# Binder substitutions at the interface with a tetratricopeptide repeat protein

The target was a tetratricopeptide repeat protein from Dinophyceae, or possibly one domain of it.

Target sequence: MLYTDYGFTLVALGRFEEAVGPLQQGLTRNAAVPHAQNALGYAFANMQMLQEAQDAFAQGLEYDPENPLIWSNLAVVWMAAGAFQQAAQGLEKALALETGP

Starting binder sequence: MSEIEKIKAKLLEASIELLKAFIEGADISHLEKLMEKVEKYQDELEKKADDNDEELADSKKFLKYLKEYINQ

The predicted pose of the binder on its target:
Amino acid sequence: MLYTDYGFTLVALGRFEEAVGPLQQGLTRNAAVPHAQNALGYAFANMQMLQEAQDAFAQGLEYDPENPLIWSNLAVVWMAAGAFQQAAQGLEKALALETGP
Amino acid sequence: MSEIEKIKAKLLEASIELLKAFIEGADISHLEKLMEKVEKYQDELEKKADDNDEELADSKKFLKYLKEYINQ
């Protein structure tokens, strides 16, 4: 809990390298914190660690599978990696979740 | 839907249209028109959303990466 709050603050300040440890420590205590998984993925993405970012976002989806923001974040990672078809699918998923049934 | 949610949906729709056109090999003048459409909705969202809106930030990164690929 306290580690994840500290990690969120560091991400908001753009201090991505510093955020990783606190976020990982918080997730060690409670892995079912999708906001922490998303923050970790965002930090990795901004550090150009694309595989690590993708893995963290995928873990976030395991606990919050209908979150359009996580799909949007994945689409950005896939764009950075040149995975254009996957990025398009991620954006379509985000749109479907944003507009509802 | 709220006005912000409608703008976010339009932004996603425009981004999908742009990316699919890029994948299909559309010419640069067509891609530029689609990029302008994305930028229009980014501007609309920026006027109404909080400074820290993550979906707007994602959209700006999406467009940045696509422009880099187009210019390769």
């Amino acid at each position: 809990m306290l580690y994840t709050d500290y990690g969120f603050t560091l991400v908001a300040l753009g201090r991505f390298e510093e955020a990783v440890g606190p976020l990982q420590q918080g997730l060690t205590r409670n892995a079912a914190v999708p906001h922490a998984q998303n923050a970790l993925g965002y930090a990795f993405a901004n550090m150009q660690m694309l595989q690590e970012a993708q893995d963290a976002f995928a873990q976030g989806l395991e606990y919050d599978p209908e979150n359009p923001l996580i799909w949007s974040n994945l689409a950005v990672v896939w764009m950075a990696a040149g995975a254009f078809q996957q990025a398009a699918q991620g954006l379509e998923k985000a749109l479907a979740l944003e507009t509802g049934p | 839907m709220s006005e912000i949610e409608k703008i976010k949906a339009k932004l996603l729709e425009a981004s999908i249209e742009l990316l699919k056109a890029f994948i299909e090999g559309a010419d640069i003048s067509h891609l530029e028109k689609l990029m302008e459409k994305v930028e229009k909705y980014q501007d609309e969202l920026e006027k109404k959303a909080d400074d820290n809106d993550e979906e707007l930030a994602d959209s700006k990164k999406f467009l940045k990466y696509l422009k880099e690929y187009i210019n390769q």

All structures and binding effects described here were computed, and none should be taken as an experimental observation.

## Contacts along the binder's first and third helices

The first candidate carried p.Leu12Phe + p.Ile23Tyr in the binder's first helix. Leu12 had rested against target Ala94 and Leu95, and Ile23 against target Phe84 and Gln85. The pair was predicted to be strongly deleterious. No reliable binding pose emerged, perhaps because one or both rings were too bulky for these sites.

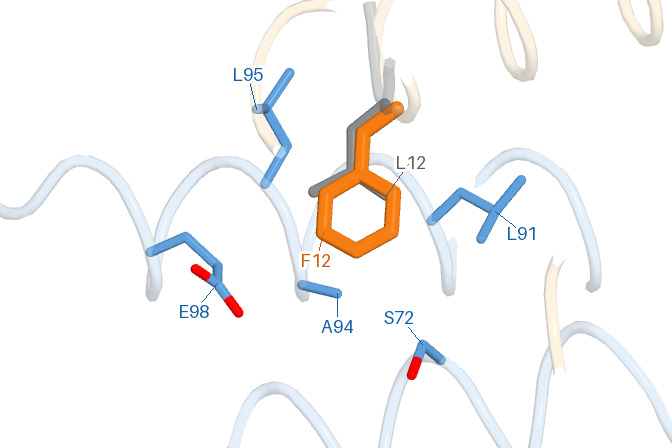
Binder p.Leu12Phe near target Leu91, Ala94 and Leu95, with the old side chain gray, the new one orange and target residues blue. Throughout, dashed lines are the polar contacts of just the one model drawn; the discussion ignores those that don't recur across predictions.

In p.Ala9Val + p.Glu55Phe + p.Tyr65Leu, the original Ala9 had only grazed target Leu95 and Thr99, Glu55 had lain near the like-charged target Glu98, and Tyr65 had covered target Val76, Met79 and Ala80. This combination was predicted to be beneficial and became the working design. Val9 packed against target Leu95, Glu98 and Thr99, Phe55 met target Ser72, and Leu65 retained target Met79 and Ala80. Fuller packing and relief of repulsion plausibly outweighed lost contacts elsewhere, including binder Glu54's hydrogen bond to target Asn73.

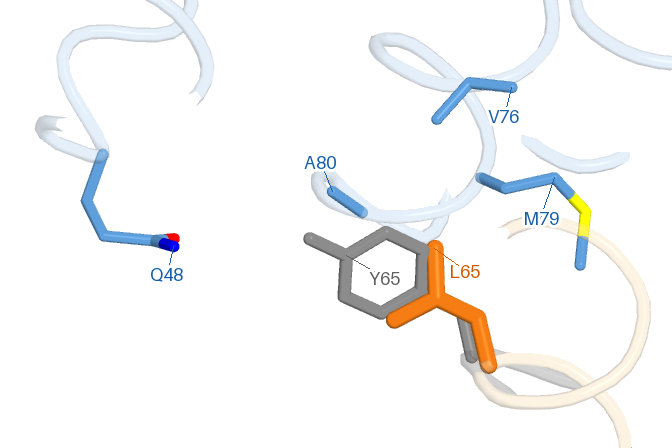
Binder p.Tyr65Leu beside target Val76, Met79 and Ala80.

Next came p.Leu65Tyr + p.Tyr69Glu in the third helix. Leu65 had touched target Met79 and Ala80, while Tyr69 had hydrogen-bonded to their backbone and leaned on target Phe84. The predicted effect was neutral, and the working design stood. Tyr65 regained target Val76, whereas Glu69 kept only the Phe84 contact. Either the changes offset each other or neither mattered much.

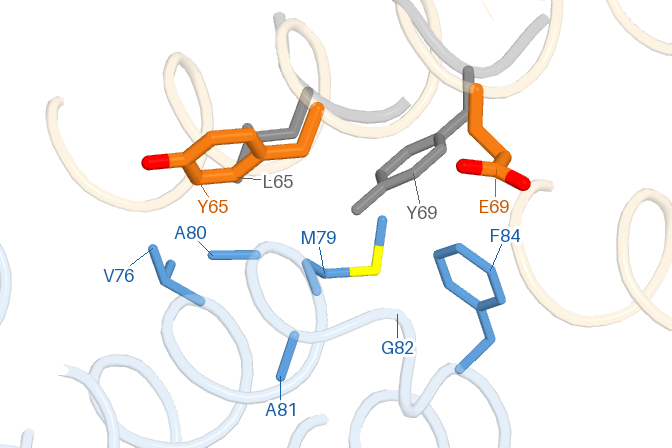
Binder p.Leu65Tyr + p.Tyr69Glu near target Val76, Met79, Ala80 and Phe84.

The candidate p.Glu13Phe + p.Phe22Trp + p.Ile23Lys replaced Glu13, which had contacted target Leu95, and two residues lying against target Phe84, with Ile23 also reaching Gln85. It was predicted to be severely deleterious, and its placement on the target was uncertain. A larger ring and a new charge may have suited the nonpolar Phe84 poorly.

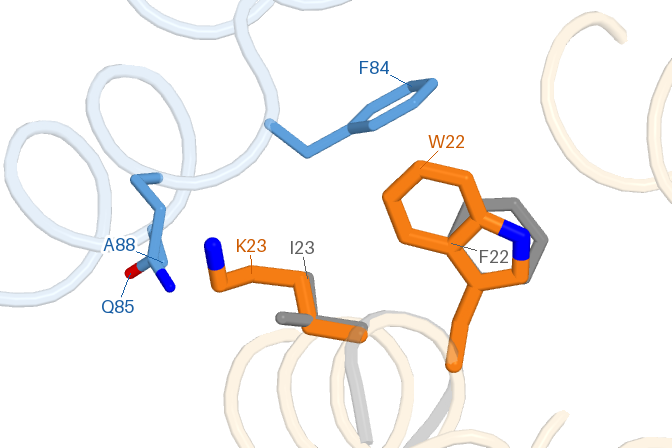
Binder p.Phe22Trp + p.Ile23Lys, overlaid on the working design's pose, near target Phe84 and Gln85.

## The surface around target Leu95 and Glu98

Both residues replaced in p.Leu12Tyr + p.Glu13Tyr had touched target Leu95, and Leu12 had also met target Ala94. The prediction was strongly deleterious. Tyr13 stayed on Leu95, Tyr12 additionally reached target Ser72, Leu91 and Glu98, and binder Glu54 gained hydrogen bonds to target Asn38 and Asn73. However, binder Val9 lost its packing on Glu98, and binder Phe55 and Asp58 lost theirs on Ser72, suggesting that Tyr12 crowded its neighbors aside.

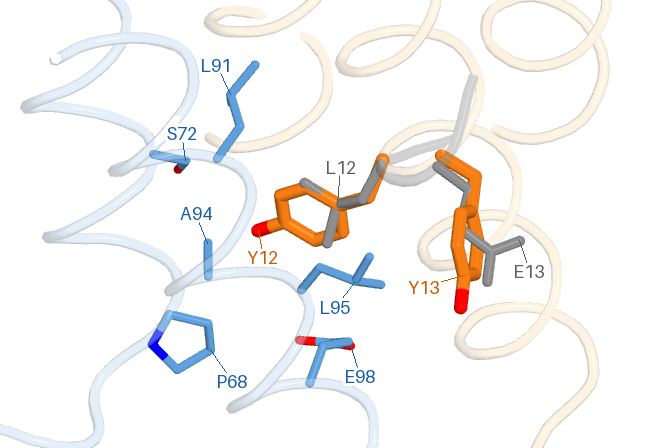
Binder p.Leu12Tyr + p.Glu13Tyr near target Ser72, Leu91, Ala94, Leu95 and Glu98.

With p.Val9Ala + p.Glu24Asp + p.Phe55Glu, two positions reverted to their starting residues. Val9 had packed against target Leu95, Glu98 and Thr99, Phe55 had met target Ser72, and Glu24 had made no lasting contact. This set was predicted to be markedly deleterious. Ala9 only brushed its partners, Glu55 again approached target Glu98, and Asp24 remained uninvolved. Weaker packing, renewed repulsion or both were probably responsible, despite binder Glu54 recovering its bond to target Asn73.

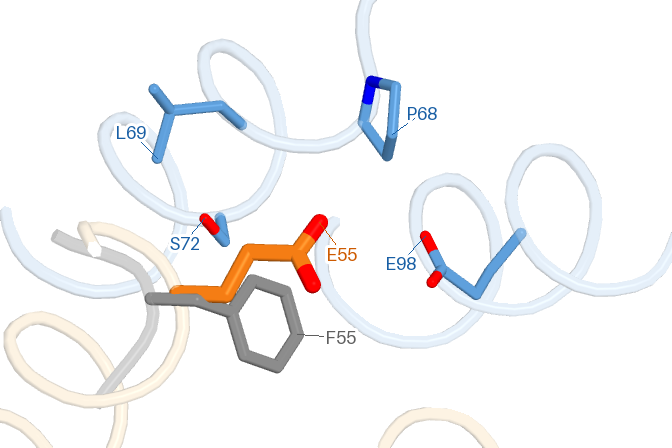
Binder p.Phe55Glu near target Ser72 and Glu98.

## The central face and its margins

Two residues sharing target Leu91 were exchanged in p.Ile16Trp + p.Phe62Leu. Ile16 had also contacted target Glu92 and Leu95, and Phe62 had reached target Met79. The exchange was predicted to be highly deleterious and yielded no dependable pose. Tryptophan may have overfilled one site, or leucine underfilled the other.

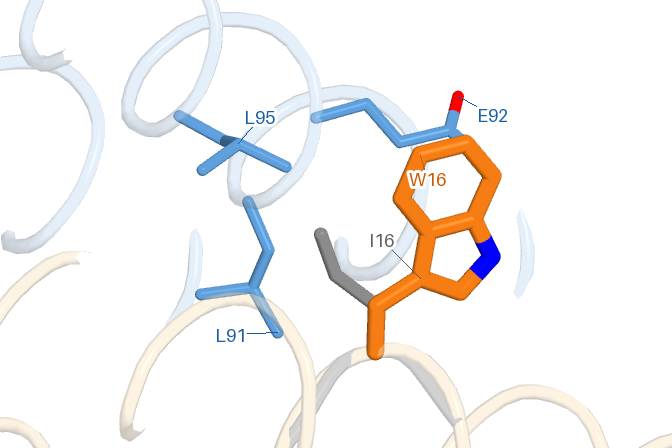
Binder p.Ile16Trp, overlaid on the working design's pose, near target Leu91, Glu92 and Leu95.

The following candidate was p.Glu5Ile + p.Leu12Met + p.Leu65Met. Glu5 had skimmed target Glu98, Leu12 had sat on target Ala94 and Leu95, and Leu65 on target Met79 and Ala80. A strongly deleterious effect was predicted, with no well-defined complex. Flexible methionines might have fitted less snugly than leucines, although no contacts were available to confirm this.

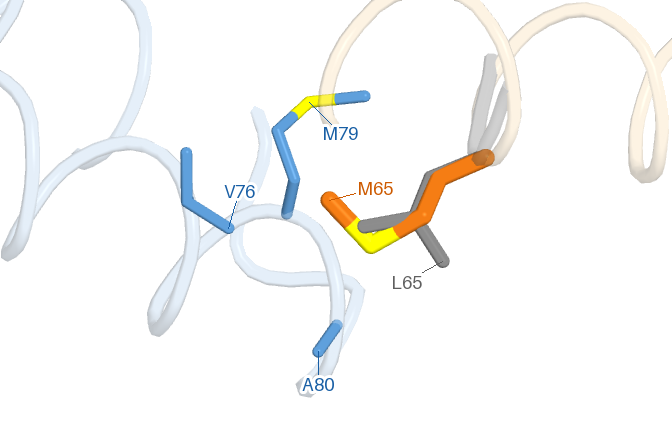
Binder p.Leu65Met, overlaid on the working design's pose, near target Val76, Met79 and Ala80.

In p.Glu5Lys + p.Leu12His, the substitutions again affected Glu5, at the fringe of target Glu98, and Leu12, against target Ala94 and Leu95. Together they were predicted to be deleterious. Lys5 packed against Glu98 and hydrogen-bonded to its backbone, while binder Val9 lost its contact there. His12 kept leucine's partners, but its polar ring was probably a poorer match for them.

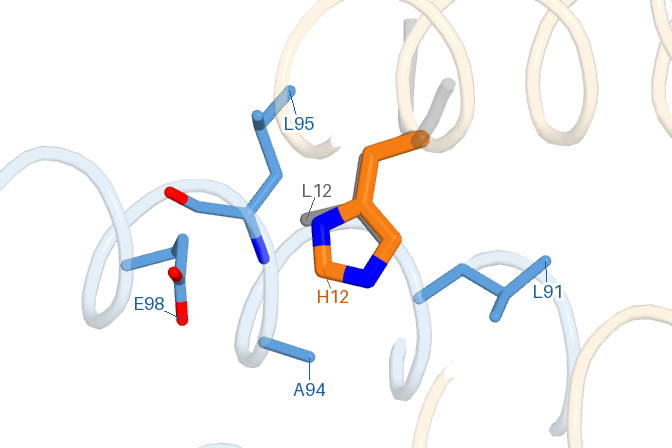
Binder p.Leu12His among target Leu91, Ala94, Leu95 and Glu98.

## The patch around target Met79 and Phe84

Before p.Phe22Tyr + p.Leu65Val + p.Leu66Asn, Phe22 had rested on target Phe84 and both leucines on target Met79, with Leu65 also touching Ala80. The candidate was predicted to be severely deleterious. Val65 and Asn66 kept those partners, but Tyr22 made no persistent contact, and binder Phe55 and Asp58 stopped packing against target Ser72. Smaller or more polar side chains likely covered this hydrophobic patch less well.

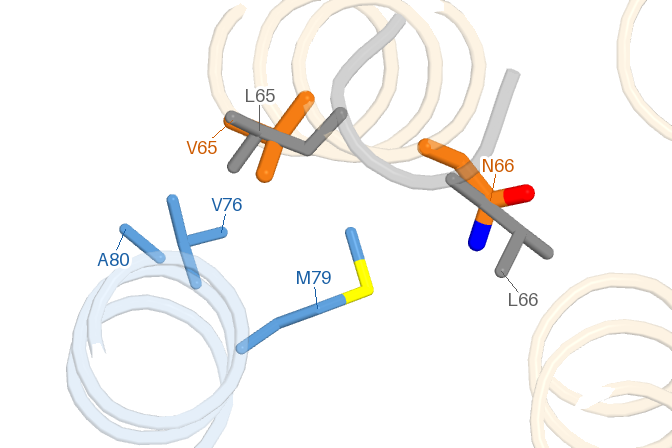
Binder p.Leu65Val + p.Leu66Asn near target Val76, Met79 and Ala80.

The pair p.Glu54Gln + p.Tyr69Phe altered opposite ends of the third helix's contact surface. Glu54 had touched target Leu69, and Tyr69 had contacted target Phe84 while bonding to the backbone of target Met79 and Ala80. The pair was predicted to be neutral and was not retained. Gln54 stayed on Leu69, and Phe69 packed against target Gly82 and Phe84 without hydrogen bonds. As with Glu69 earlier, the tyrosine hydroxyl appeared dispensable.

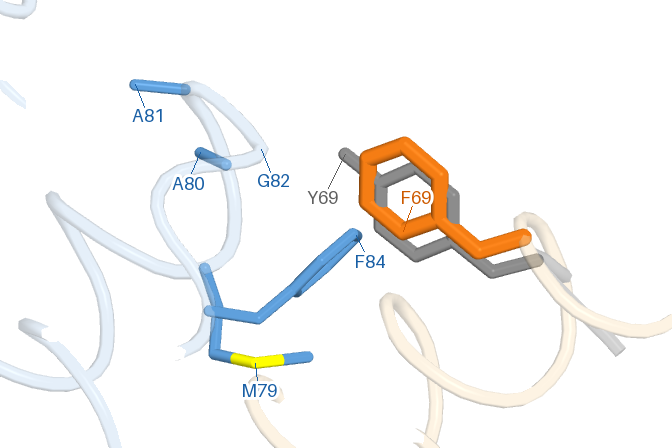
Binder p.Tyr69Phe near target Met79, Ala80, Gly82 and Phe84.

For p.Ile16Val + p.Leu19Phe, the outgoing Ile16 had spanned target Leu91, Glu92 and Leu95, and Leu19 had nestled among target Met79, Phe84, Ala87 and Ala88. The predicted consequence was strongly deleterious, and the binder could not be placed with confidence. Valine may have left a gap, or phenylalanine may have exceeded the space available.

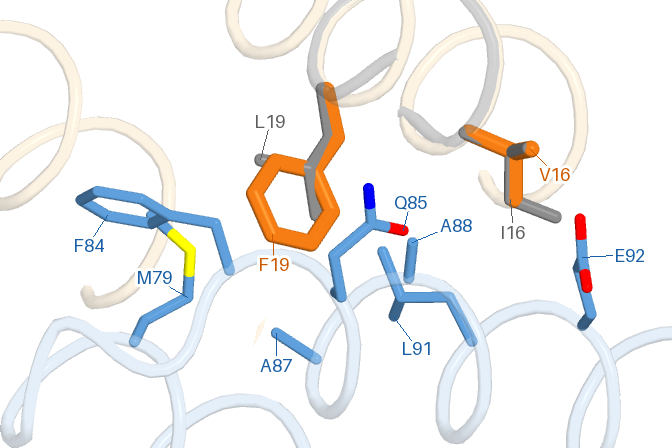
Binder p.Ile16Val + p.Leu19Phe, overlaid on the working design's pose, near target Met79, Phe84, Ala88 and Leu91.

Another candidate combined p.Glu13Val + p.Lys20Arg + p.Ile23Ala. Glu13 had touched target Leu95, Lys20 had formed a salt bridge with target Glu92, and Ile23 had lain against target Phe84 and Gln85. It was predicted to be highly deleterious, without a trustworthy pose. Because arginine preserved the charge, lost packing at position 23 was a plausible cause, although the substitutions were not separated.

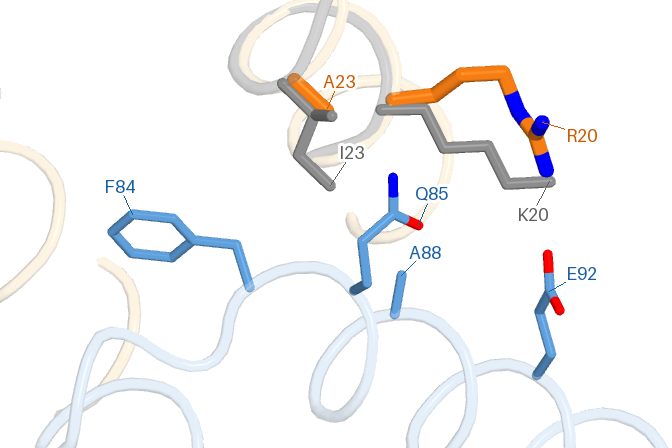
Binder p.Lys20Arg + p.Ile23Ala, overlaid on the working design's pose, near target Phe84, Gln85 and Glu92.

## The polar region around target Asn38 and Asn73

In p.Ala49Ile + p.Asp58Ser, the replaced Ala49 lay in a loop without sustained target contact. Asp58 had hydrogen-bonded to target Ser72 and the backbone of target Asn73, packing against both and against Val76. This candidate was predicted to be beneficial and became the working design. Ile49 remained outside the interface, and Ser58 bonded only to Asn73. Binder Glu54 gained hydrogen bonds to target Asn38 and Asn73 and packed against target Tyr42. A smaller, uncharged neighbor may have let Glu54 settle there, although an indirect effect of Ile49 could not be excluded.

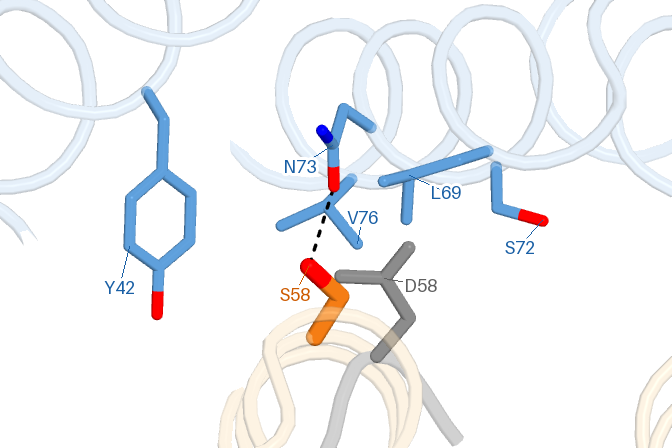
Binder p.Asp58Ser near target Ser72, Asn73 and Val76.

The candidate p.Glu54Val + p.Gln72Ala replaced that glutamate, which had bonded to both target asparagines and contacted target Tyr42 and Leu69. Binder Gln72 had no regular partner. The substitutions were predicted to be deleterious. Ala72 likewise stayed clear, and Val54 kept the packing but could form no side-chain hydrogen bonds, the likeliest explanation.

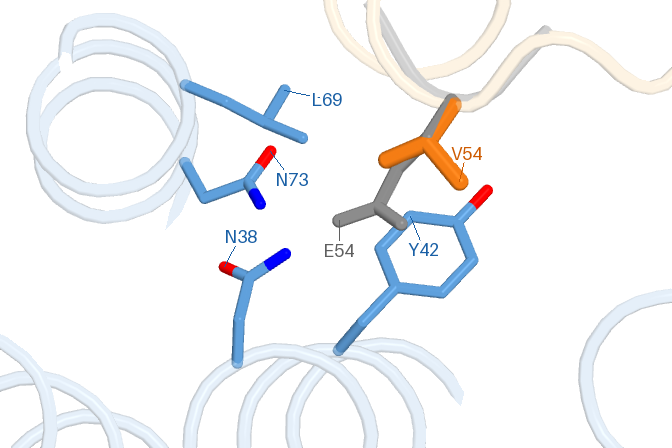
Binder p.Glu54Val among target Asn38, Tyr42, Leu69 and Asn73.

Both side chains were shortened in p.Leu12Ser + p.Glu54Asp. Leu12 had by then contacted target Ala94, Leu95 and Glu98, while Glu54 had linked target Asn38 and Asn73. The outcome was predicted to be strongly deleterious, with no convincing pose. Serine offered little nonpolar surface, and aspartate may have been too short to reach both asparagines.

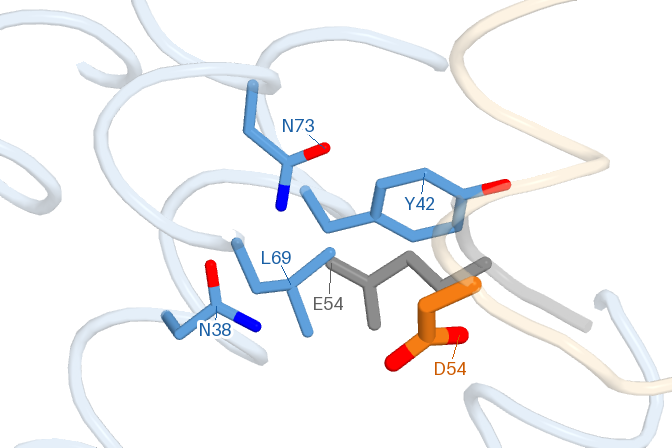
Binder p.Glu54Asp near target Asn38, Tyr42, Leu69 and Asn73.

With p.Phe22Met + p.Glu54Arg, the binder exchanged a ring that had lain on target Phe84 and the acid that had engaged target Asn38, Tyr42, Leu69 and Asn73. A deleterious effect was predicted. Met22 still met Phe84, but Arg54 retained only Leu69. Binder Ser58 gained a bond to the backbone of target Ser72, while binder Tyr69 lost its backbone bonds to the target. Loss of the asparagine bonds again offered a likely reason.

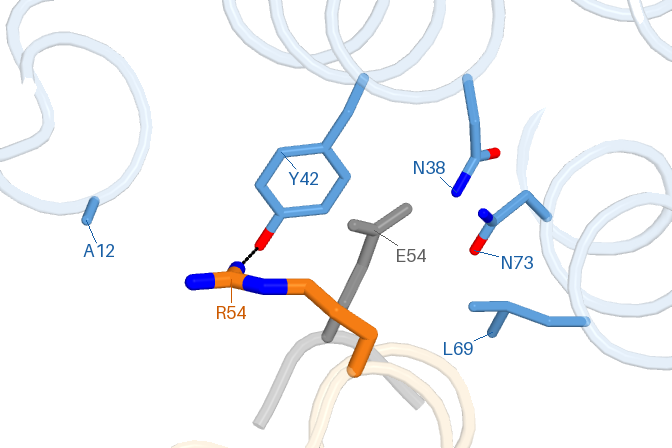
Binder p.Glu54Arg near target Asn38, Tyr42, Leu69 and Asn73.

## The interface as a whole

The best design carried p.Ala9Val + p.Ala49Ile + p.Glu55Phe + p.Asp58Ser + p.Tyr65Leu. Its modelled interface was confidently placed, and together the substitutions were predicted to be strongly beneficial relative to the start.

Final binder sequence: MSEIEKIKVKLLEASIELLKAFIEGADISHLEKLMEKVEKYQDELEKKIDDNDEFLASSKKFLKLLKEYINQ

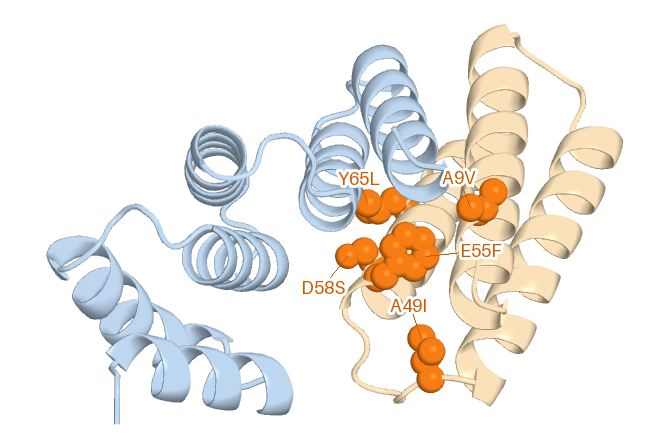
The final complex, with the target pale blue, the binder pale orange and side chains differing from the start as orange spheres.

The predictions favored close-fitting nonpolar side chains over the target surface running from Met79 and Phe84 to Leu91 and Leu95. Binder Leu12, Ile16, Leu19 and Ile23 supplied aliphatic packing, Phe22 and Phe62 supplied rings, and Leu66 helped cover target Met79. Every candidate altering these positions fared worse, although each carried several substitutions. Positions 65 and 69 appeared more tolerant, accepting tyrosine at the former and glutamate or phenylalanine at the latter.

At the margins, the predictions favored binder Val9 against target Leu95 and Thr99 together with an uncharged Phe55, and retained Lys20 opposite target Glu92. Beside target Asn38 and Asn73, they favored a small polar residue at binder position 58 with glutamate at 54. They argued against an acid at binder position 55 near target Glu98, against removing Glu54's hydrogen bonds once Ser58 was present, and against enlarging, shrinking or adding polarity to the binder's central hydrophobic residues, especially Leu12.